# Substitutions in a minibinder against a Nocardioides metallohydrolase

The target was a TIGR04338 family metallohydrolase from Nocardioides.

Target sequence: MTATSPPRDTRRSAVYDAEDVVGRVLERGGTIEHYGSTLVLPGLRRFGDVADVPAYLDRVLAFAPVAALPRAGIPVAVRERRGARAAHYEPAGEAGPTIAVPPYRAGGAWALTETTVLHELAHHLCPDRPPHGPAFLAHLLHLYEHVIGPEAAHLLRVALAERGVTTGAPL

Starting binder sequence: MSEEEKRMIARVKTAIKLGKMSYNALKKNPKLRKKAEKAFEEYKAKLEYLIKNGMKEFPSGNAAIEEGTRILFEYSRKIDELLAQ

This is the structural model for those sequences.
């Protein structure tokens, strides 16, 4: 079988996989067991629908460690993503930079999570290329650490290290 | 033991376990092993001290947890530097 092509962005897949691991662990929340270790972690925050996301972003961007970042002062809009497709970041949307999130009614419940929205916010804060490169990861870890908590950020560090993913210099 | 102290210990033990997980992942790279070990042992020692003495040295369990969080941030910066290599 010759269906396997060379990975175009192996870091992209590894990043999403690492985030999925953290998200599943946080979804259980509180006191959990993970590979024989007892961990005390925050839960995974979820949104009722897309309309809840703008207020959340306003609060995140107002946190001092986030507000200090060079692009934190650039407004970012939120819109519904058509269909049940993944959330994404649009640097040049009609209303300027925009985070598009699938709505609950279109089957978007899986994407209406804090970790999904923080992933897209990290793209807004770090528009560098490649999109899932070391600079992006430094911003993502910064958001996890200050918004979710240092334990969750450290779990992401473990998941990235296990997958051989290089991060950028800490912010 | 008070519930306050139990909470502090549980949070600090979680931090130790997470730190060990990152050390275990990084030590697989021989170039990083010694630096990762040094960082983890210093980190672990600080948190073990906090478990034993935190309720005596801080006004509350929450204050001791805040110190544990500061220690975790410090260790995380060292881990980030290693991950950036």
């Amino acid at each position: 079988m010759t269906a396997t092509s060379p990975p175009r962005d192996t870091r992209r897949s590894a990043v999403y996989d690492a985030e999925d691991v953290v998200g599943r662990v946080l979804e259980r929340g509180g006191t959990i067991e993970h590979y024989g270790s007892t961990l005390v972690l925050p839960g995974l925050r979820r949104f009722g629908d897309v309309a809840d996301v703008p207020a959340y972003l306003d609060r995140v961007l107002a946190f001092a460690p986030v507000a200090a970042l060079p692009r934190a002062g650039i407004p970012v809009a939120v819109r519904e993503r058509r269909g049940a497709r993944a959330a994404h970041y649009e640097p040049a949307g009609e209303a300027g930079p925009t985070i598009a999130v699938p709505p609950y009614r279109a089957g978007g419940a899986w994407a209406l999570t804090e970790t999904t929205v923080l992933h897209e916010l990290a793209h807004h804060l770090c528009p560098d290329r490649p999109p899932h490169g070391p600079a992006f990861l430094a911003h993502l870890l910064h958001l996890y650490e200050h918004v979710i908590g240092p334990e969750a950020a450290h779990l992401l560090r473990v998941a990235l290290a296990e997958r051989g993913v290089t991060t950028g210099a800490p912010l | 033991m008070s519930e306050e102290e139990k909470r502090m210990i549980a949070r600090v033990k979680t931090a130790i376990k997470l730190g060990k997980m990152s050390y275990n992942a990084l030590k697989k790279n021989p170039k990083l092993r010694k630096k990762a070990e040094k960082a983890f042992e210093e980190y672990k020692a600080k948190l073990e001290y906090l478990i034993k003495n935190g309720m005596k040295e801080f006004p509350s369990g929450n204050a001791a947890i805040e110190e544990g969080t500061r220690i975790l941030f410090e260790y995380s910066r060292k881990i980030d530097e290693l991950l950036a290599q």

All structures and outcomes described here were predicted by computation, and none was measured in an experiment.

## R11E

Binder R11, in helix 1, formed a salt bridge with target E151. According to the model, R11E likely diminished binding greatly, and the starting design remained the baseline. The candidate could not be placed reliably on the target, possibly because an attraction to E151 had become a repulsion.

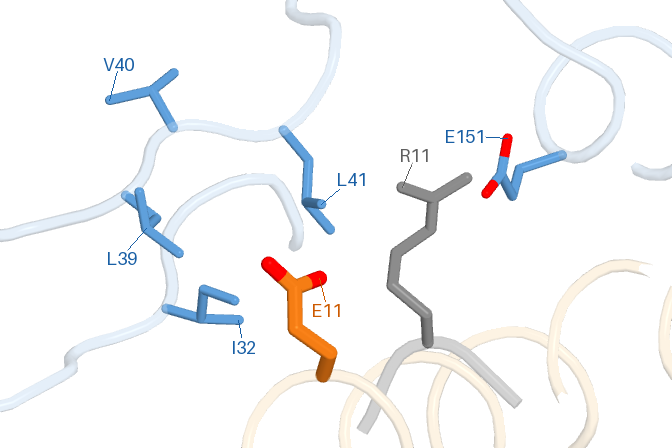
R11E near target V40 and E151, with the old side chain gray, the new one orange and target residues blue. Throughout, dashed lines are the polar contacts of just the one model drawn; only those that persist from model to model count as bonds in the text.

## L72T

Binder L72, in helix 3, rested against target P150 and H154. The L72T candidate was predicted to be a far weaker binder than the baseline and was dropped. No dependable binding mode emerged. The smaller, more polar threonine probably covered these two rings poorly.

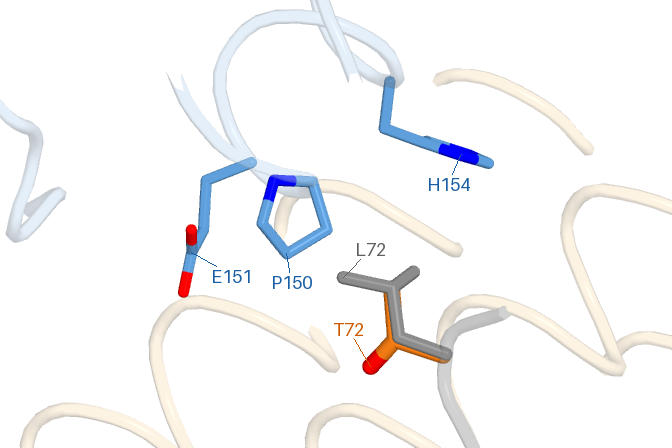
L72T, overlaid on the baseline pose, with target P150, E151 and H154.

## L83F

Near the end of helix 3, binder L83 contacted target R157, A161 and T167 and shared a backbone hydrogen bond with T167. With L83F, the binder was expected to bind much as before, so leucine stayed. F83 touched only A161, and small contact gains elsewhere may have offset the losses.

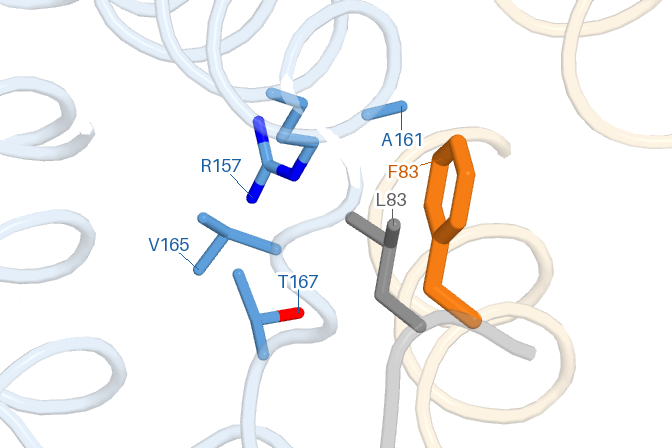
L83F with target R157, A161 and T167.

## T69R

Binder T69, in helix 3, only grazed target P150. Predicted binding after T69R was better, and this candidate became the baseline. R69 lay against target P150 and E151 and formed a salt bridge with the latter. Its reach and positive charge probably explained the gain, which came despite the loss of a salt bridge between binder R77 and target E145.

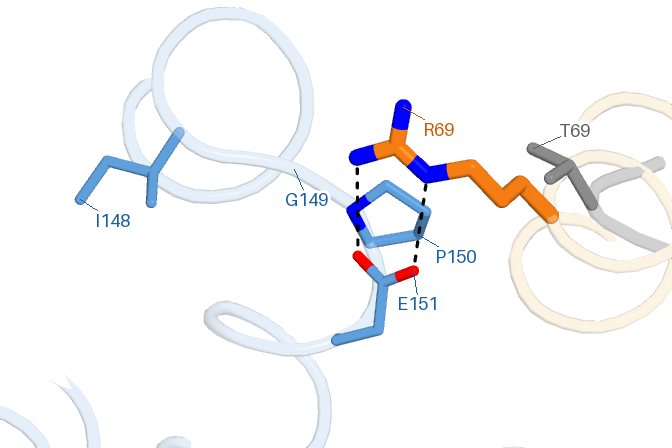
T69R with target I148, P150 and E151.

## R11N

Binder R11 now touched target V40 as well as pairing with E151. The prediction flagged R11N as making little difference to affinity, and it was not adopted. N11 kept the V40 contact without the salt bridge. With binder R69 also paired to E151, a neutral residue here may have been affordable.

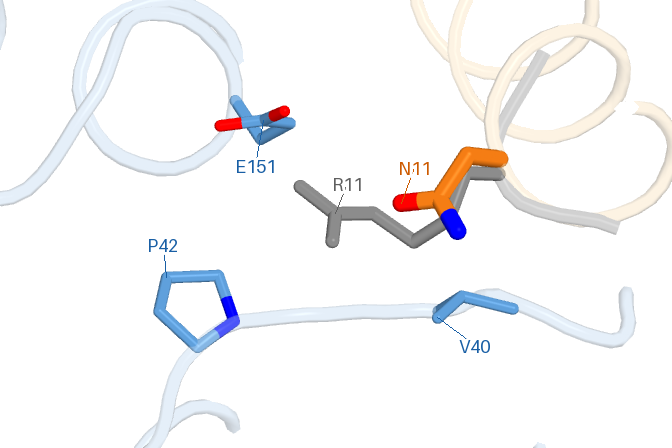
R11N with target V40, P42 and E151.

## M21I

Binder M21, in helix 1, lay against target H34, L39 and V158. The modelled binding of M21I was judged worse than the baseline's, and methionine stayed. I21 touched target Y35 and V158 but lost H34 and L39, suggesting that a longer, flexible chain spanned this patch better than a branched one.

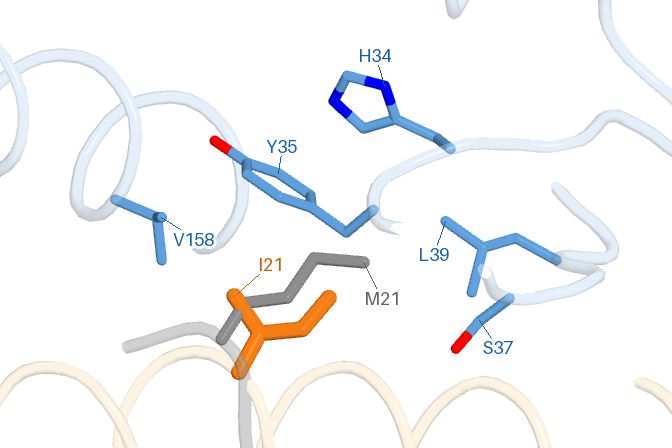
M21I with target H34, Y35, L39 and V158.

## R11S/D80L

Binder R11 contacted target V40 and E151, while binder D80, in helix 3, touched target P170 and formed a salt bridge with R157. The model indicated that R11S/D80L likely reduced binding sharply, and the pair was discarded. The complex had no reliable arrangement. Both substitutions removed a salt-bridging charge, but their effects could not be separated here.

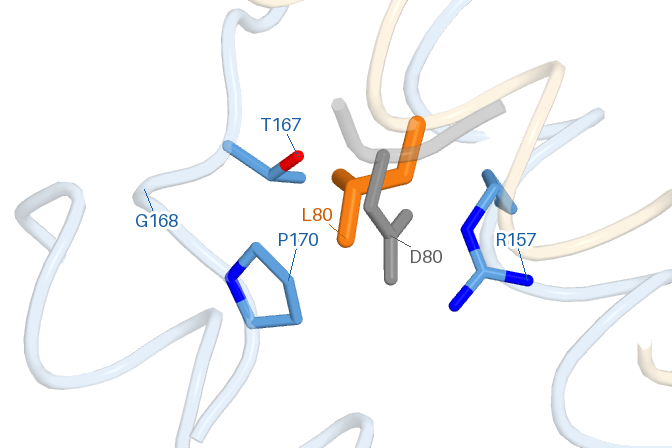
D80L, from the R11S/D80L candidate, with target R157 and P170.

## L18M

Binder L18, in helix 1, sat against target E151 and L155, and its backbone hydrogen-bonded to H154. The L18M candidate was a weaker predicted binder than the baseline and was set aside. M18 kept these interactions and added packing against H154, so the contacts did not explain the decline.

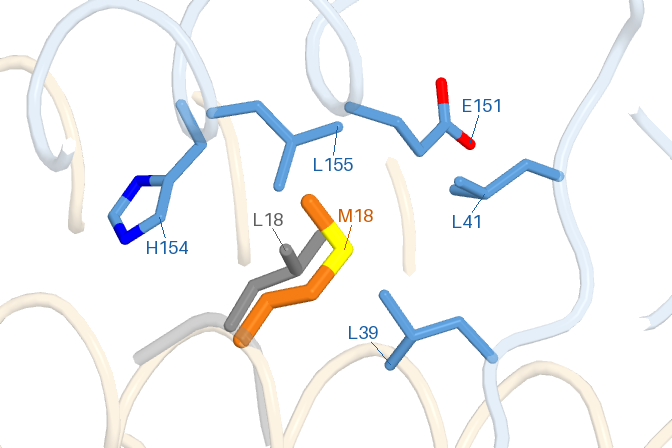
L18M with target E151, H154 and L155.

## L18Y

L18Y replaced the same leucine, beside target E151 and L155, with an aromatic residue. The binder was expected to bind far less avidly, and leucine stayed. Y18 additionally reached target L39, but binder R11 lost its salt bridge, and binder T14 and K17 lost their hydrogen bonds to the target backbone. The bulky ring may have displaced helix 1.

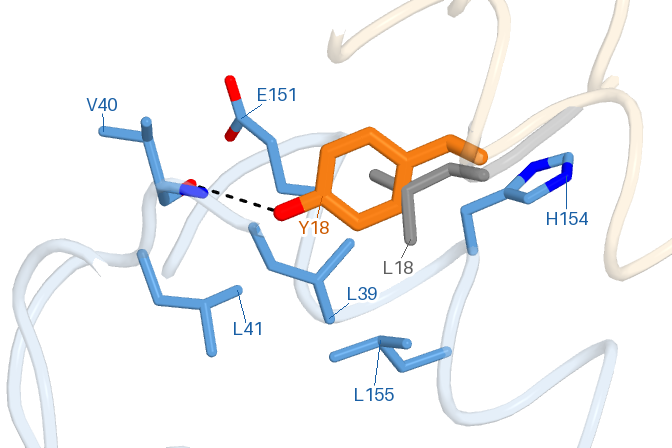
L18Y with target L39, E151, H154 and L155.

## T14M

Binder T14, in helix 1, touched target L39 and hydrogen-bonded to the backbone of V40. Computed binding after T14M was on par with the baseline, which was retained. M14 lay against both residues, and added nonpolar contact may have balanced the hydrogen bonds lost here and at binder K17 and L18.

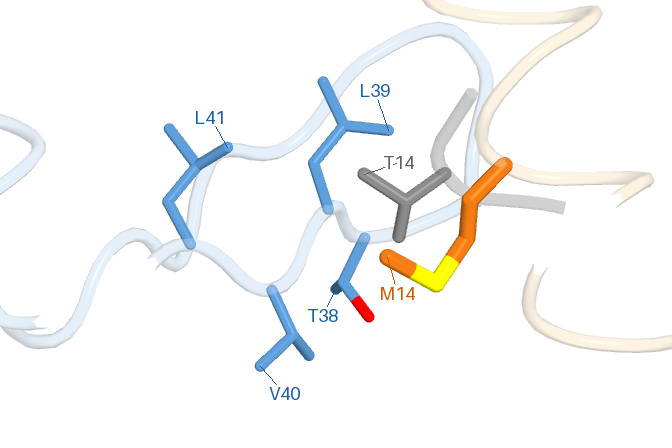
T14M with target L39, V40 and L41.

## L18H/R69M

Binder L18 contacted target E151 and L155, while binder R69 touched target P150 and paired with E151. L18H/R69M was flagged for a large predicted loss of affinity and was rejected. The model found no convincing placement. Putting a polar ring at a leucine site, removing the salt bridge, or both could have been responsible.

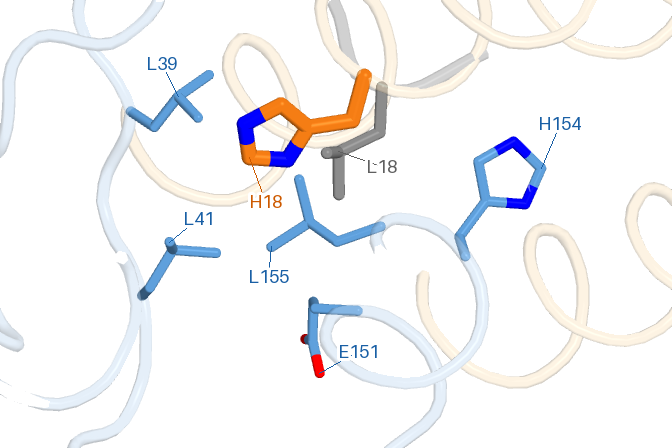
L18H, from L18H/R69M overlaid on the baseline pose, with target E151, H154 and L155.

## D80I

Binder D80 lay against target R157 and P170, its carboxylate paired with the arginine. Modelled binding of D80I was judged far worse, so aspartate stayed. I80 still touched both residues but could not form the salt bridge, which suggested that charge mattered more than packing here. The same loss could have contributed to the R11S/D80L result.

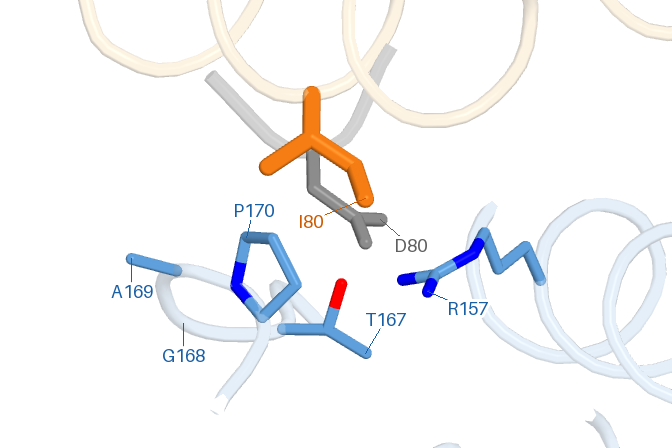
D80I with target R157 and P170.

## K17A

Binder K17, in helix 1, touched target L39 and hydrogen-bonded to the backbone of T38. By the model's account, K17A likely enhanced binding, and it joined T69R in the baseline. A17 only brushed target S37 and L39, so the contacts did not account for the gain. Alanine's strong preference for helices may have helped.

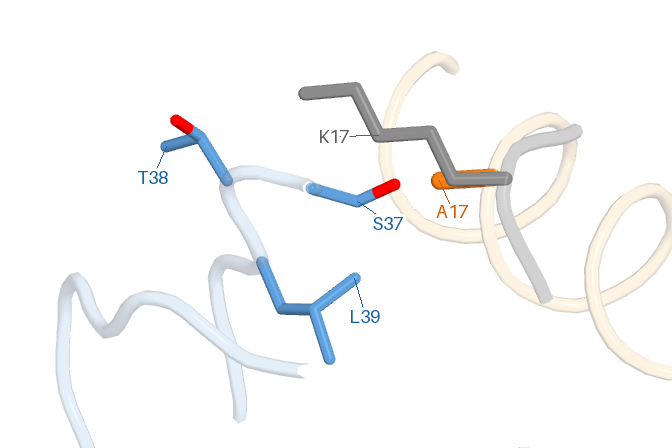
K17A with target S37, T38 and L39.

## R7Y/A25V

In helix 1, binder R7 had no persistent target contact, and binder A25 scarcely reached target A161 and E162. The R7Y/A25V candidate was predicted to be a stronger binder, and both substitutions entered the baseline. Y7 settled against target V40, and V25 against target A161. Nearby, binder R11 and T14 gained contacts with target P42 and L41, respectively. Extra nonpolar packing at both ends of the helix probably helped, although neither substitution was tested alone.

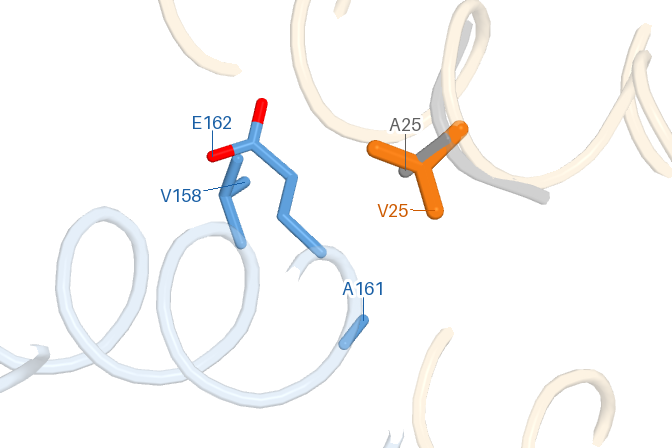
A25V, from the R7Y/A25V candidate, with target V158, A161 and E162.

## L72K/F73Y

In helix 3, binder L72 contacted target P150, E151 and H154, and binder F73 contacted target E145 and H146. With L72K/F73Y, the binder was expected to hold the target much less tightly, and the baseline stood. Its position on the target was uncertain. A charge at a hydrophobic site was a plausible cause, consistent with L72T, but an effect of F73Y could not be excluded.

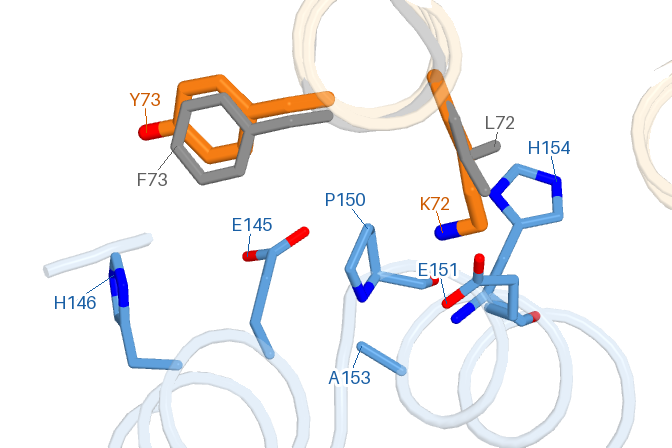
L72K/F73Y, overlaid on the baseline pose, with target E145, H146, P150 and H154.

## L18F/L72F

Binder L18 and L72 both met target E151 and H154, from different helices. Predicted binding after L18F/L72F was far worse than the baseline's, and both leucines were kept. No trustworthy complex was obtained. The larger rings may have crowded the middle of the interface, though their separate effects were unresolved.

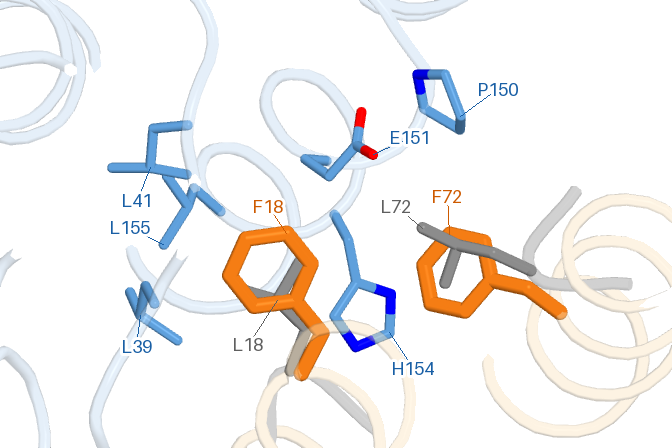
L18F/L72F with target P150, E151, H154 and L155.

## L18V/F73A

Binder L18 lay against target E151 and L155, and binder F73 against target E145 and H146. L18V/F73A was flagged as roughly neutral for predicted affinity and was not carried forward. V18 contacted target H154 and L155, A73 made only glancing contact, and binder I79 gained contact with target H154. Both sites appeared to tolerate smaller side chains, although opposing effects could have cancelled.

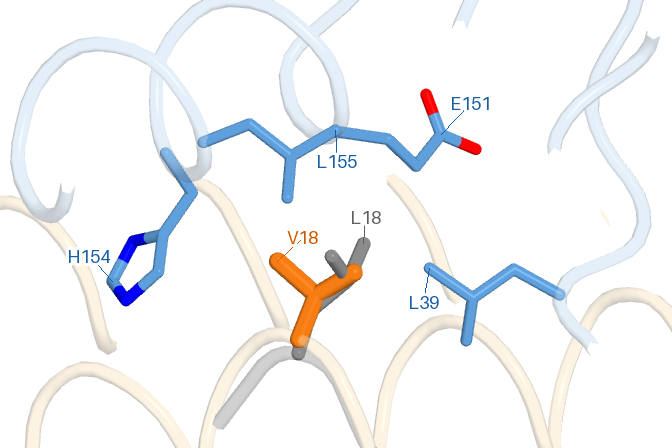
L18V, from the L18V/F73A candidate, with target H154 and L155.

## L83F in the updated baseline

In this baseline, binder L83 touched only target A161. The computed binding of L83F was judged about equivalent, and leucine was retained. F83 made the same contact, suggesting that the larger ring had little to add at this edge of the interface.

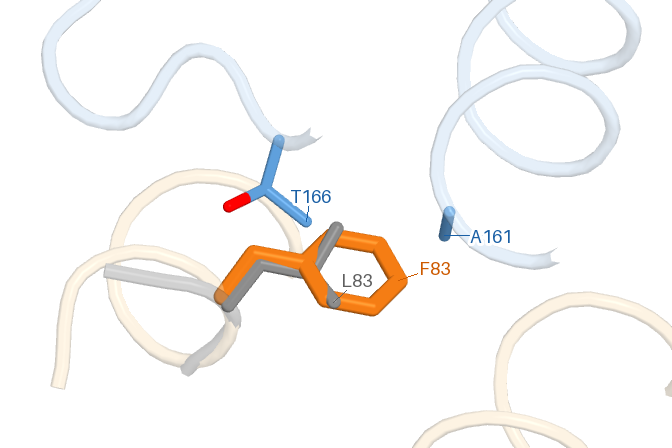
L83F with target A161 and T166.

## The resulting design and the target's preferences

The best design carried R7Y/K17A/A25V/T69R. It had a confidently modelled interface and was predicted to bind far better than the starting design.

Final binder sequence: MSEEEKYMIARVKTAIALGKMSYNVLKKNPKLRKKAEKAFEEYKAKLEYLIKNGMKEFPSGNAAIEEGRRILFEYSRKIDELLAQ

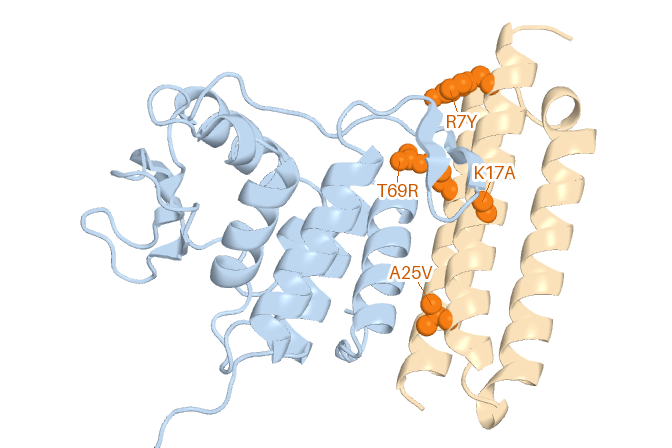
The final complex, with the target pale blue, the binder pale orange and side chains that differ from the start shown as orange spheres.

The predictions favored a core of moderately sized hydrophobic side chains: binder L18 against target E151 and L155, binder L72 against target P150 and H154, and a flexible binder M21 spanning target H34, L39 and V158. Around this core, binder S22 and S76 hydrogen-bonded to target H154 and binder Y75 lay against it, although these positions were never varied.

Beside the core, the predictions favored complementary charges, with binder D80 facing target R157 and binder R69 and R11 facing target E151. Asparagine was tolerated at position 11 with R69 present. Toward the edges, they favored alanine at binder position 17 and the combination of Y7 and V25, which covered target V40 and A161. Larger side chains at binder positions 14 and 83 brought no predicted benefit.

The changes the predictions argued against were an acidic residue at binder position 11, a hydrophobic replacement for D80, isoleucine at 21, methionine or an aromatic ring at 18, and a polar residue at 72.